The target is a DUF4920 domain-containing protein from Cytophagales.

Target sequence: MKKFYLALILCLFGFLFGCQEEKKESTKQVATATVYFGDEFEIKEAQSPEQLVQLLEGKDSVEVQLSGEILEVCQKKGCWMTLPLGEENLLVRFKDYGFFVPKDAAGKQTNMKGIARKQVIDVATLQHYAEDAGKSAEEIAAITEDQVKYTFEASGVTIQ

Starting minibinder: DEERERFLRFTSDWSEEDYYEMREAFKNGDYRKAREIFKKNVGIDLYKYPGEDFFDFFEKFFRQ

Predicted complex (target, then binder):
């Protein structure tokens, strides 16, 4: 009887130590270890996606660090993500598709190093895309203005 | 090299049929078909996010 009590107490201590390690693993890490995907980089003054419009005035591309909240992640293999950009989303792809991010990263904070690009897509191209997507002749004819799109190619990403 | 290894890793879960059809689509310049296969395997609608830069990396290796 007393020997079984000593064994139970030791198991409880080992279990509590195991729980503490699990607690470290399973606890919500608000003051979190930064996890790097792709290239490591020194986190510096980051811009927001909304600042890209101004940074890309008169330019096709700019090298920049961005920060923001992740909206969506590719549910196939984590090969792209989006951040807010006004009423649209900024599509973030990863350089050479050389790394993936966790599929459950939506809602987390990110810092990214990479190249932001501005593309002007002309009316003829937009109409061709609409035709390929099966849009009606009326819908295609309603496309009368060029479209500006912003994208980001990240070489390194942190998620917190 | 590292780029080829990244390409092979990225496409490793594609079916042989989709891989072959993507290769043929790029060789024939059938970018509508390429976009369909890309959406199926990657989950990006390239008509919603139009950008030739998505294809630059893949076209390089699929045409080889």
């Amino acid at each position: 009887m007393k020997k079984f009590y000593l064994a139970l107490i030791l198991c409880l201590f080992g279990f509590l130590f195991g729980c503490q390690e699990e607690k470290k693993e399973s606890t919500k890490q608000v003051a979190t270890a930064t996890v790097y995907f792709g290239d490591e980089f020194e986190i510096k003054e980051a811009q927001s996606p909304e600042q890209l419009v101004q940074l890309l005035e008169g330019k096709d591309s700019v090298e920049v660090q961005l920060s923001g909240e992740i909206l969506e992640v590719c549910q196939k293999k984590g090969c792209w993500m989006t951040l807010p950009l006004g009423e649209e989303n900024l599509l973030v792809r990863f350089k050479d598709y050389g790394f993936f991010v966790p599929k459950d990263a939506a809602g987390k904070q990110t810092n990214m190093k990479g190249i932001a690009r501005k593309q002007v897509i002309d009316v003829a191209t937009l109409q061709h895309y609409a035709e390929d997507a099966g849009k009606s002749a009326e819908e295609i004819a309603a496309i009368t203005e060029d479209q500006v799109k912003y994208t980001f190619e990240a070489s390194g990403v942190t998620i917190q | 090299d590292e780029e080829r290894e990244r390409f092979l890793r990225f496409t490793s879960d594609w079916s042989e049929e989709d891989y072959y059809e993507m290769r043929e689509a790029f060789k024939n310049g059938d970018y509508r078909k390429a976009r369909e296969i890309f959406k199926k395997n990657v989950g990006i609608d390239l008509y919603k996010y139009p950008g030739e830069d998505f294809f630059d990396f893949f076209e390089k290796f699929f045409r080889q």

Every structure and binding outcome here is computed rather than measured.

Round 1 mutates the binder's phenylalanine 10 to methionine, and the predicted interaction is undisturbed. From helix 1, Phe10 rests against the target's Lys77, Cys79, Tyr97 and Phe100, with a backbone hydrogen bond to Lys77. Methionine loses Lys77 but keeps the rest, suggesting that a flexible hydrophobic side chain can cover this patch too.

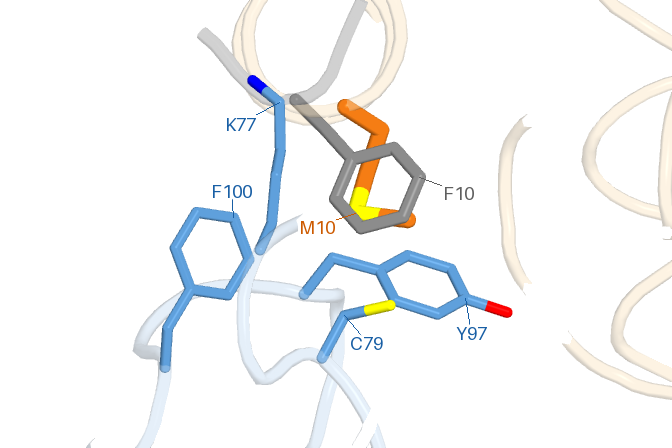
Phenylalanine 10 to methionine near target Cys79, Tyr97 and Phe100, with the old side chain gray, the new one orange and the target blue. The close-ups each come from a single predicted structure, whose polar contacts are dashed; some don't hold up in repeat predictions, and the text doesn't count them.

What is modeled in round 2 is asparagine 41 to aspartate, and it appears to leave binding unaffected. Both versions of this helix 3 residue only graze the target's Lys76, so the added charge finds no firm partner. The binder's Asp53 loses its salt bridge to target Arg93 without apparent cost.

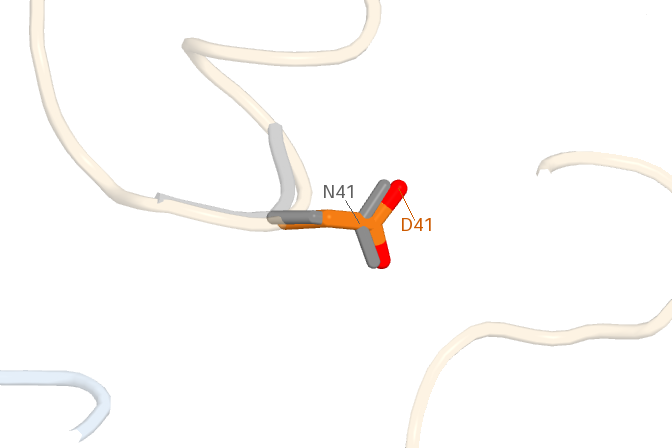
Asparagine 41 to aspartate, with no target residue near enough to draw.

In round 3, the predicted effect of phenylalanine 10 to glutamine is negative. The complex cannot be placed reliably, so there are no new contacts to read. Since the similarly sized methionine is tolerated, the likely problem is a polar amide against the target's hydrophobic Cys79, Tyr97 and Phe100.

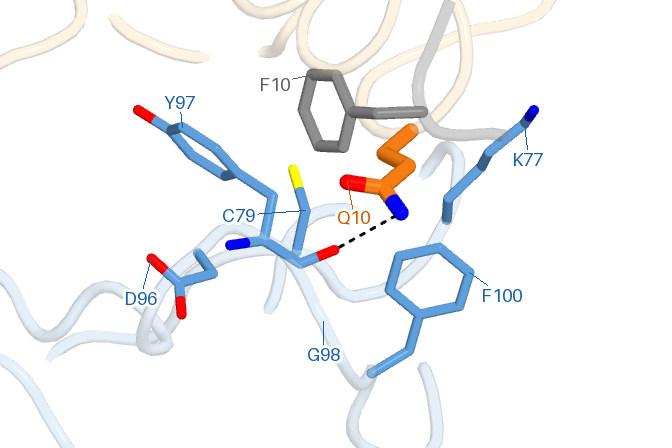
Phenylalanine 10 to glutamine, with target Cys79, Tyr97 and Phe100.

I'd call round 4, tyrosine 47 to valine, neutral for predicted binding. This loop residue stays against the target's Tyr129 and trades Asp132 for Ala133. A small nonpolar side chain seems to be enough against this target helix.

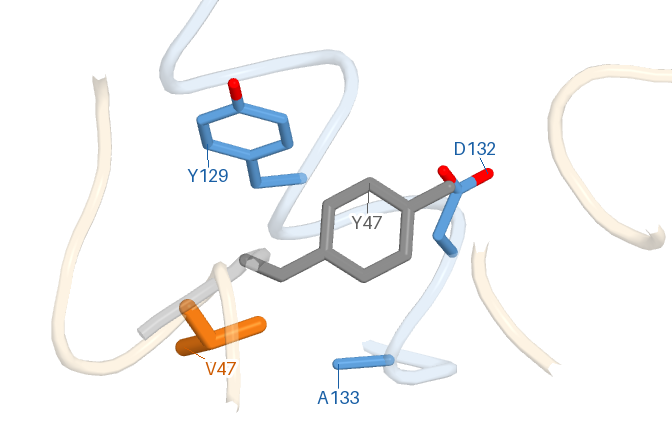
Tyrosine 47 to valine beside target Tyr129, Asp132 and Ala133.

Round 5 changes arginine 9 to valine, leaving the modeled interaction about as it was. This helix 1 arginine has no consistent partner on the target, and valine only brushes the target's Lys77, so little is lost or gained.

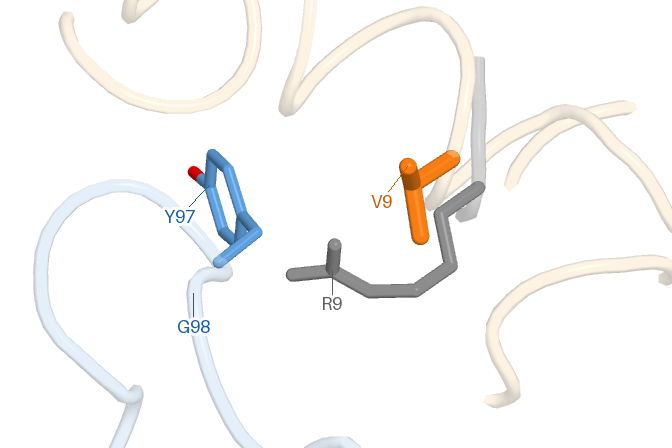
Arginine 9 to valine, with target Tyr97 and Gly98.

Round 6 models phenylalanine 38 to leucine, which appears to make no real difference to binding. Neither side chain reaches steadily from helix 3 to the target. The binder's Tyr49 picks up target Thr82 and Asn89, but without a net benefit.

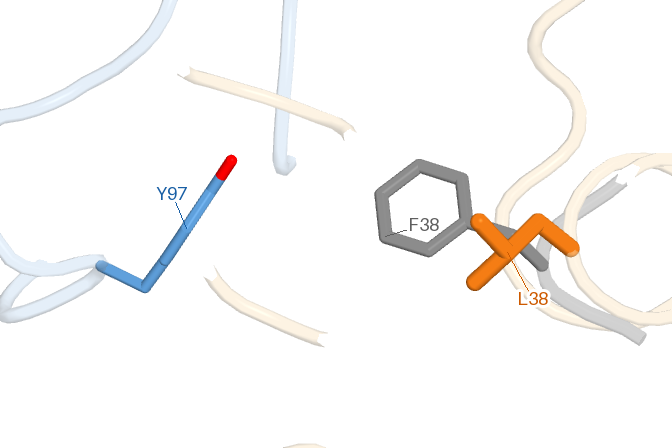
Phenylalanine 38 to leucine, with target Tyr97.

The predicted effect of glycine 43 to arginine in round 7 is strongly negative, and no dependable pose emerges. Gly43 sits in a loop skimming the target's Lys76 and Trp80. Arginine may be too bulky there, may be repelled by the lysine, or may disfavor a backbone turn that glycine allows.

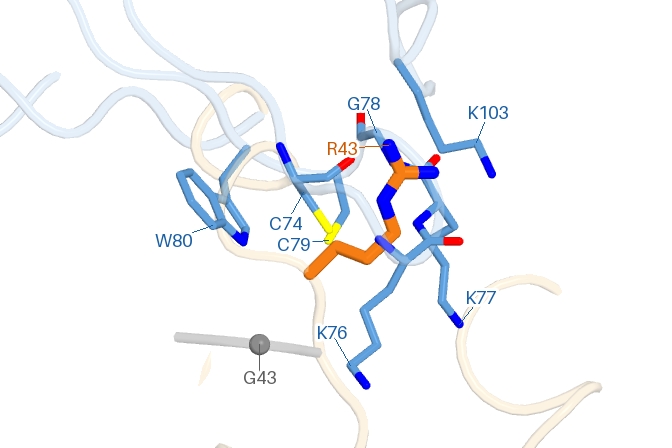
Glycine 43 to arginine, laid onto the parent's pose near target Lys76, Lys77 and Trp80.

Round 8 pairs tyrosine 49 to glutamate with aspartate 53 to glutamate, and I'd call it a loser for predicted binding. In the parent sequence, Tyr49 in the loop covers target Leu91, and Asp53 in helix 4 forms a salt bridge with target Arg93. The variant's pose is uncertain. A charge against leucine is a plausible culprit, but the mutations cannot be judged separately.

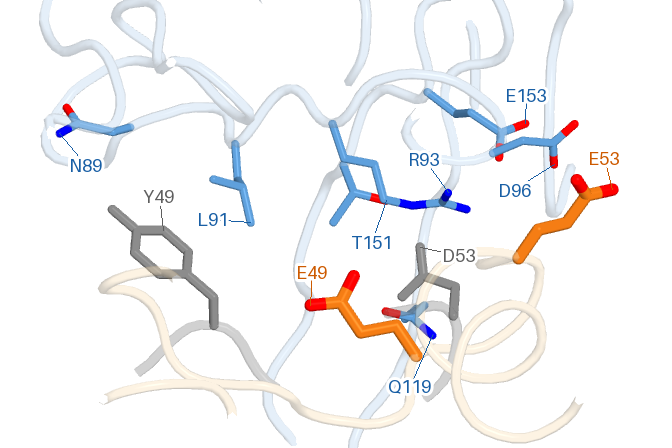
Tyrosine 49 to glutamate and aspartate 53 to glutamate, laid onto the parent's pose near target Leu91 and Arg93.

Due to glutamate 3 to aspartate and arginine 35 to phenylalanine in round 9, the predicted interaction is undermined. Glu3 in helix 1 lies near the target's like-charged Asp96, and Arg35 in helix 3 hardly reaches target Tyr129. These marginal contacts don't explain the loss, and the variant offers no trustworthy pose.

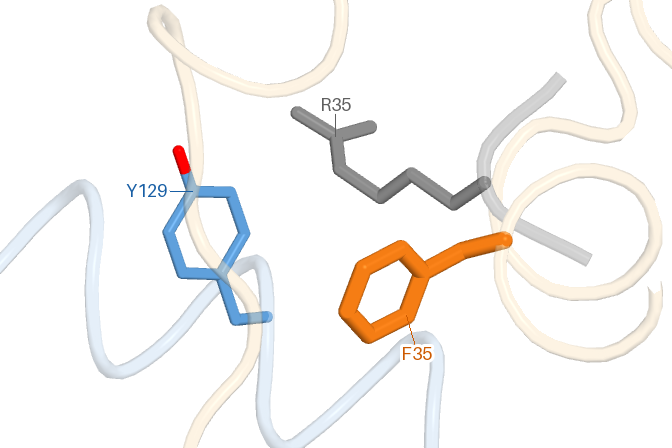
Arginine 35 to phenylalanine near target Tyr129.

What is modeled in round 10 is aspartate 53 to phenylalanine, and binding appears unchanged. The salt bridge to target Arg93 gives way to a backbone hydrogen bond with it and packing against the target's Leu91, Arg93, Thr151 and Glu153. Covering these strands may compensate for the lost charge pair.

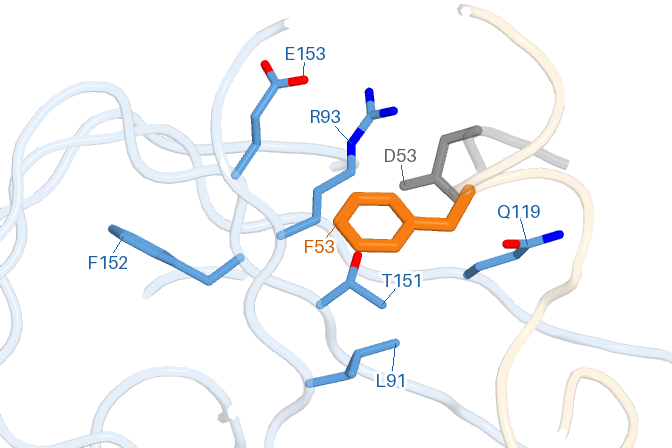
Aspartate 53 to phenylalanine by target Leu91, Arg93, Thr151 and Glu153.

In round 11, the effect of isoleucine 44 to asparagine on predicted binding is sharply negative. Ile44 leans from the loop onto the target's Trp80, whereas the variant has no convincing placement. An amide is probably a poor substitute for hydrocarbon against that indole ring.

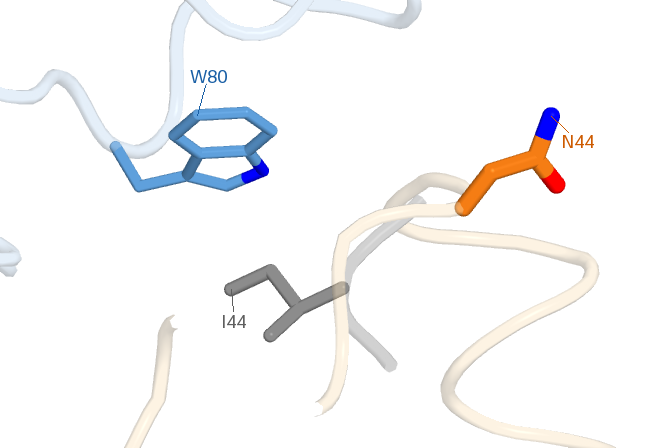
Isoleucine 44 to asparagine, laid onto the parent's pose at target Trp80.

Round 12 combines arginine 6 to asparagine with phenylalanine 54 to methionine, and I'd call it a big winner for predicted binding. In helix 1, Arg6's salt bridge to target Asp96 gives way to a hydrogen bond from Asn6 to that residue's backbone, plus contact with target Tyr97. In helix 4, Met54 lies against target Arg93 and Tyr97, as Phe54 does. The binder's Arg32 also gains a salt bridge to target Glu131. A shorter polar residue and a more pliable hydrophobic one may let the helices seat better, though neither can be credited alone. This becomes the parent sequence.

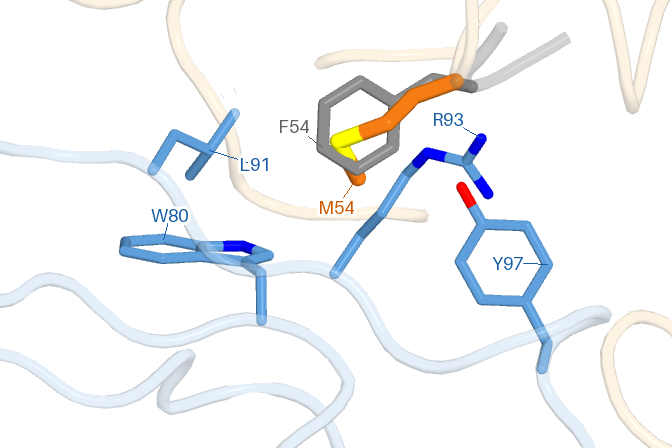
Phenylalanine 54 to methionine among target Trp80, Leu91, Arg93 and Tyr97.

With arginine 32 to methionine and leucine 46 to valine in round 13, the modeled interaction is weakened. In helix 3, Met32 makes a backbone hydrogen bond to target Asp132 and touches Ala133, but cannot replace the arginine's salt bridges to Glu131 and Asp132. In the loop, the shorter Val46 loses leucine's contact with target Tyr129. Either loss could matter.

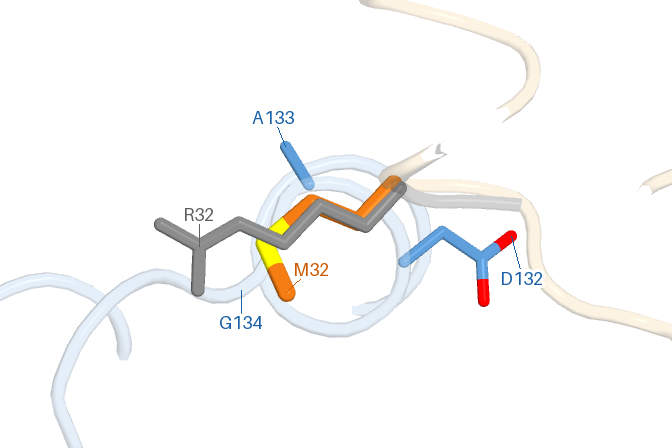
Arginine 32 to methionine near target Asp132 and Ala133, with the old binder laid onto the new pose.

Round 14 models isoleucine 44 to leucine, which appears to enhance binding. Both residues contact the target's Trp80 and Leu91, so the partners alone don't explain the gain. Leucine branches farther from the backbone and may fit better, while keeping the hydrophobic character that asparagine lacks. The mutation joins the parent sequence.

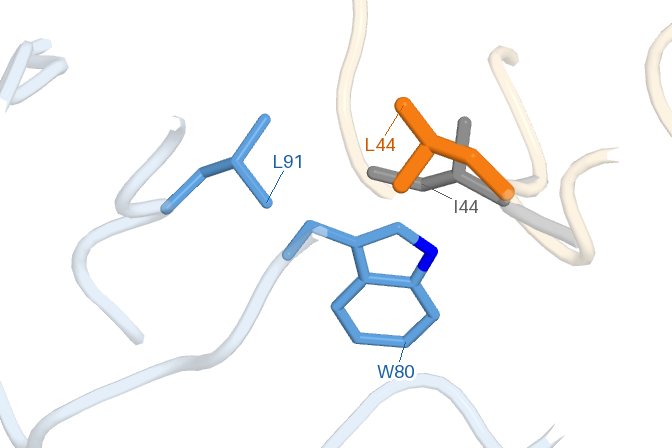
Isoleucine 44 to leucine against target Trp80 and Leu91.

The predicted effect of arginine 35 to lysine in round 15 is neutral. In the current parent sequence, Arg35 lies against target Tyr129 and Asp132 and forms a salt bridge with the latter. Lysine keeps only the salt bridge, hinting that charge matters more here than packing.

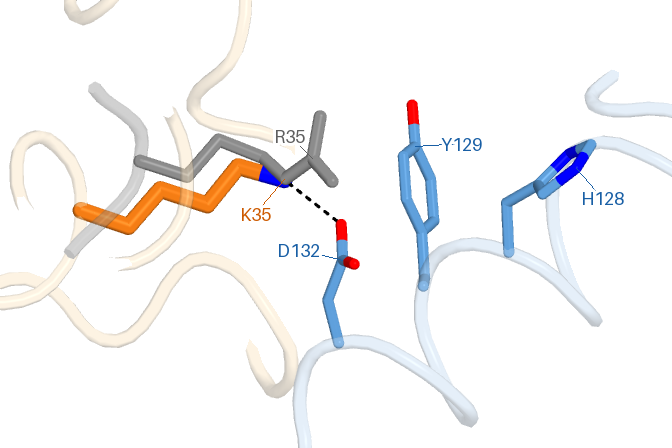
Arginine 35 to lysine near target His128, Tyr129 and Asp132.

I'd call phenylalanine 10 to tyrosine, in round 16, a draw for predicted binding. Like methionine, tyrosine gives up the target's Lys77 while holding Cys79, Tyr97 and Phe100. A hydroxyl seems acceptable when it comes on a hydrophobic ring.

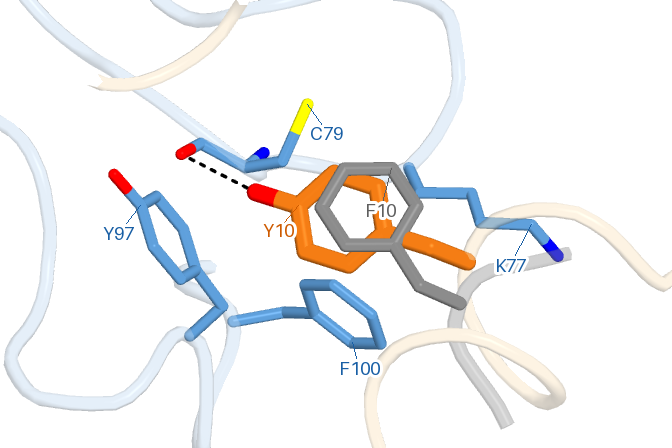
Phenylalanine 10 to tyrosine against target Cys79, Tyr97 and Phe100.

Round 17 retries arginine 9 to valine on the updated parent sequence, and the predicted interaction is undisturbed. Arg9 now hydrogen bonds to the target backbone at Tyr97 and Gly98, while valine merely grazes target Lys77. Those bonds appear dispensable.

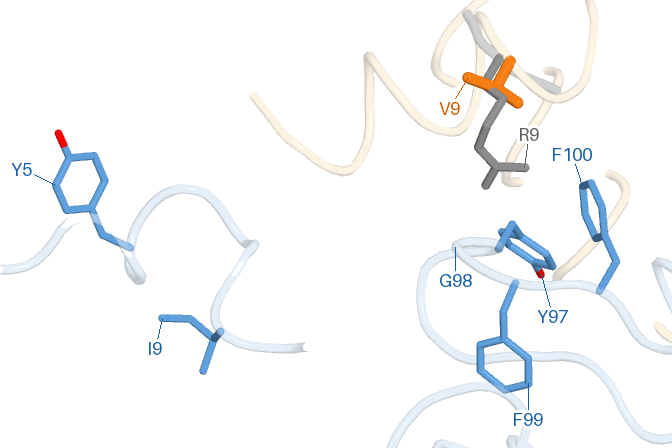
Arginine 9 to valine, with target Tyr97, Gly98 and Phe100.

What is modeled in round 18 is leucine 46 to phenylalanine, and it appears to leave binding unaffected. Both side chains reach the target's Tyr129, and an aromatic partner for that ring brings no evident advantage.

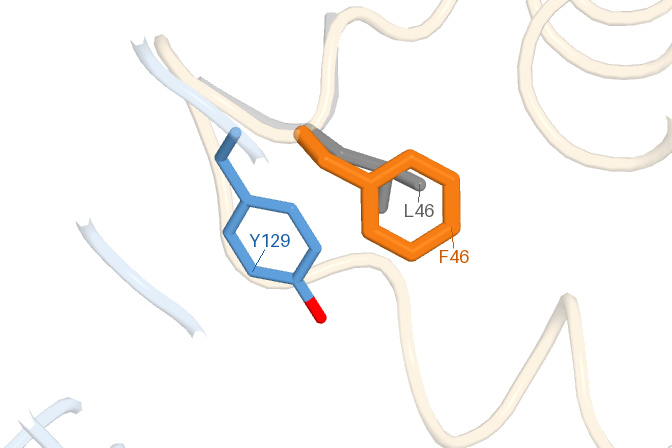
Leucine 46 to phenylalanine beside target Tyr129.

In round 19, the predicted effect of glycine 51 to aspartate is positive. The loop glycine has only glancing contact with the target's Gln119, Ile121 and Tyr129. Aspartate rests against target Leu91, hydrogen bonds to Gln119 and makes a backbone hydrogen bond with Tyr129. The binder's neighboring Glu52 gains a backbone hydrogen bond to Gln119 too. These polar links may anchor the loop where it enters helix 4, and the mutation is kept.

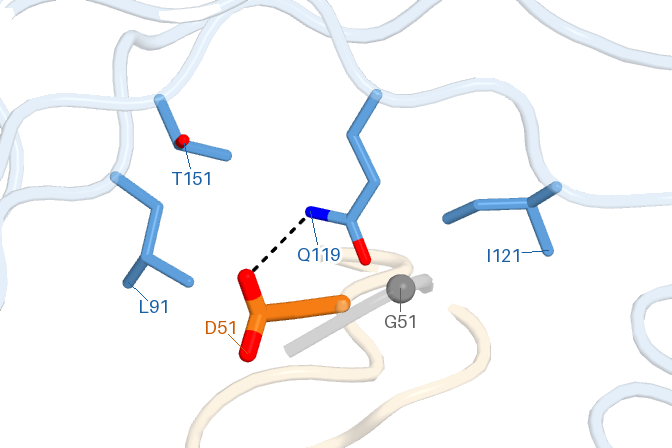
Glycine 51 to aspartate among target Leu91, Gln119, Ile121 and Thr151.

The best design carries arginine 6 to asparagine, isoleucine 44 to leucine, glycine 51 to aspartate and phenylalanine 54 to methionine. It is predicted to bind far better than the start, with a confidently modeled interface.

Final sequence: DEERENFLRFTSDWSEEDYYEMREAFKNGDYRKAREIFKKNVGLDLYKYPDEDMFDFFEKFFRQ

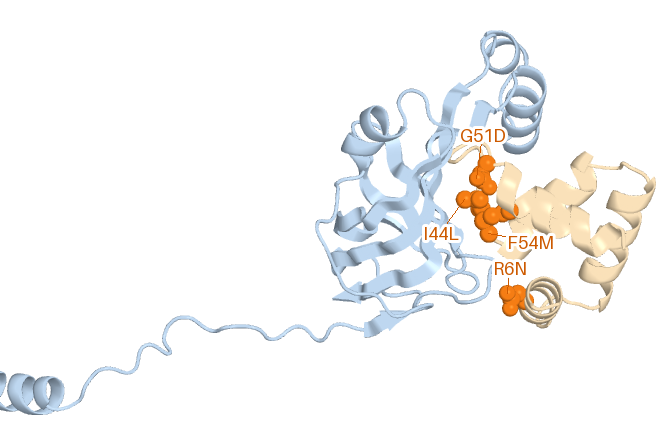
The final complex, with the target pale blue, the binder pale orange and the side chains that differ from the start as orange spheres.

For this target, the predictions favor hydrophobic cover on two patches. Binder position 10 suits phenylalanine, methionine or tyrosine against the target's Cys79, Tyr97 and Phe100. Position 44 prefers leucine against the target's Trp80 and Leu91. Around these, the predictions favor aspartate at 51, facing target Gln119, and the combination of asparagine at 6, by the target's Asp96 backbone, with methionine at 54, against its Trp80, Arg93 and Tyr97.

Along the target's helix, the best design offers positive charges at binder positions 32 and 35 to Glu131 and Asp132, and leucine at 46 to Tyr129, where phenylalanine also serves. It keeps tyrosine at 49, against the target's strands. These preferences are less certain, because the losses there come from paired mutations. Binder positions 9, 38, 41, 47 and 53 tolerate the single substitutions tried. The clearest things to avoid, by these predictions, are polar amides at 10 or 44 and arginine in place of the glycine at 43.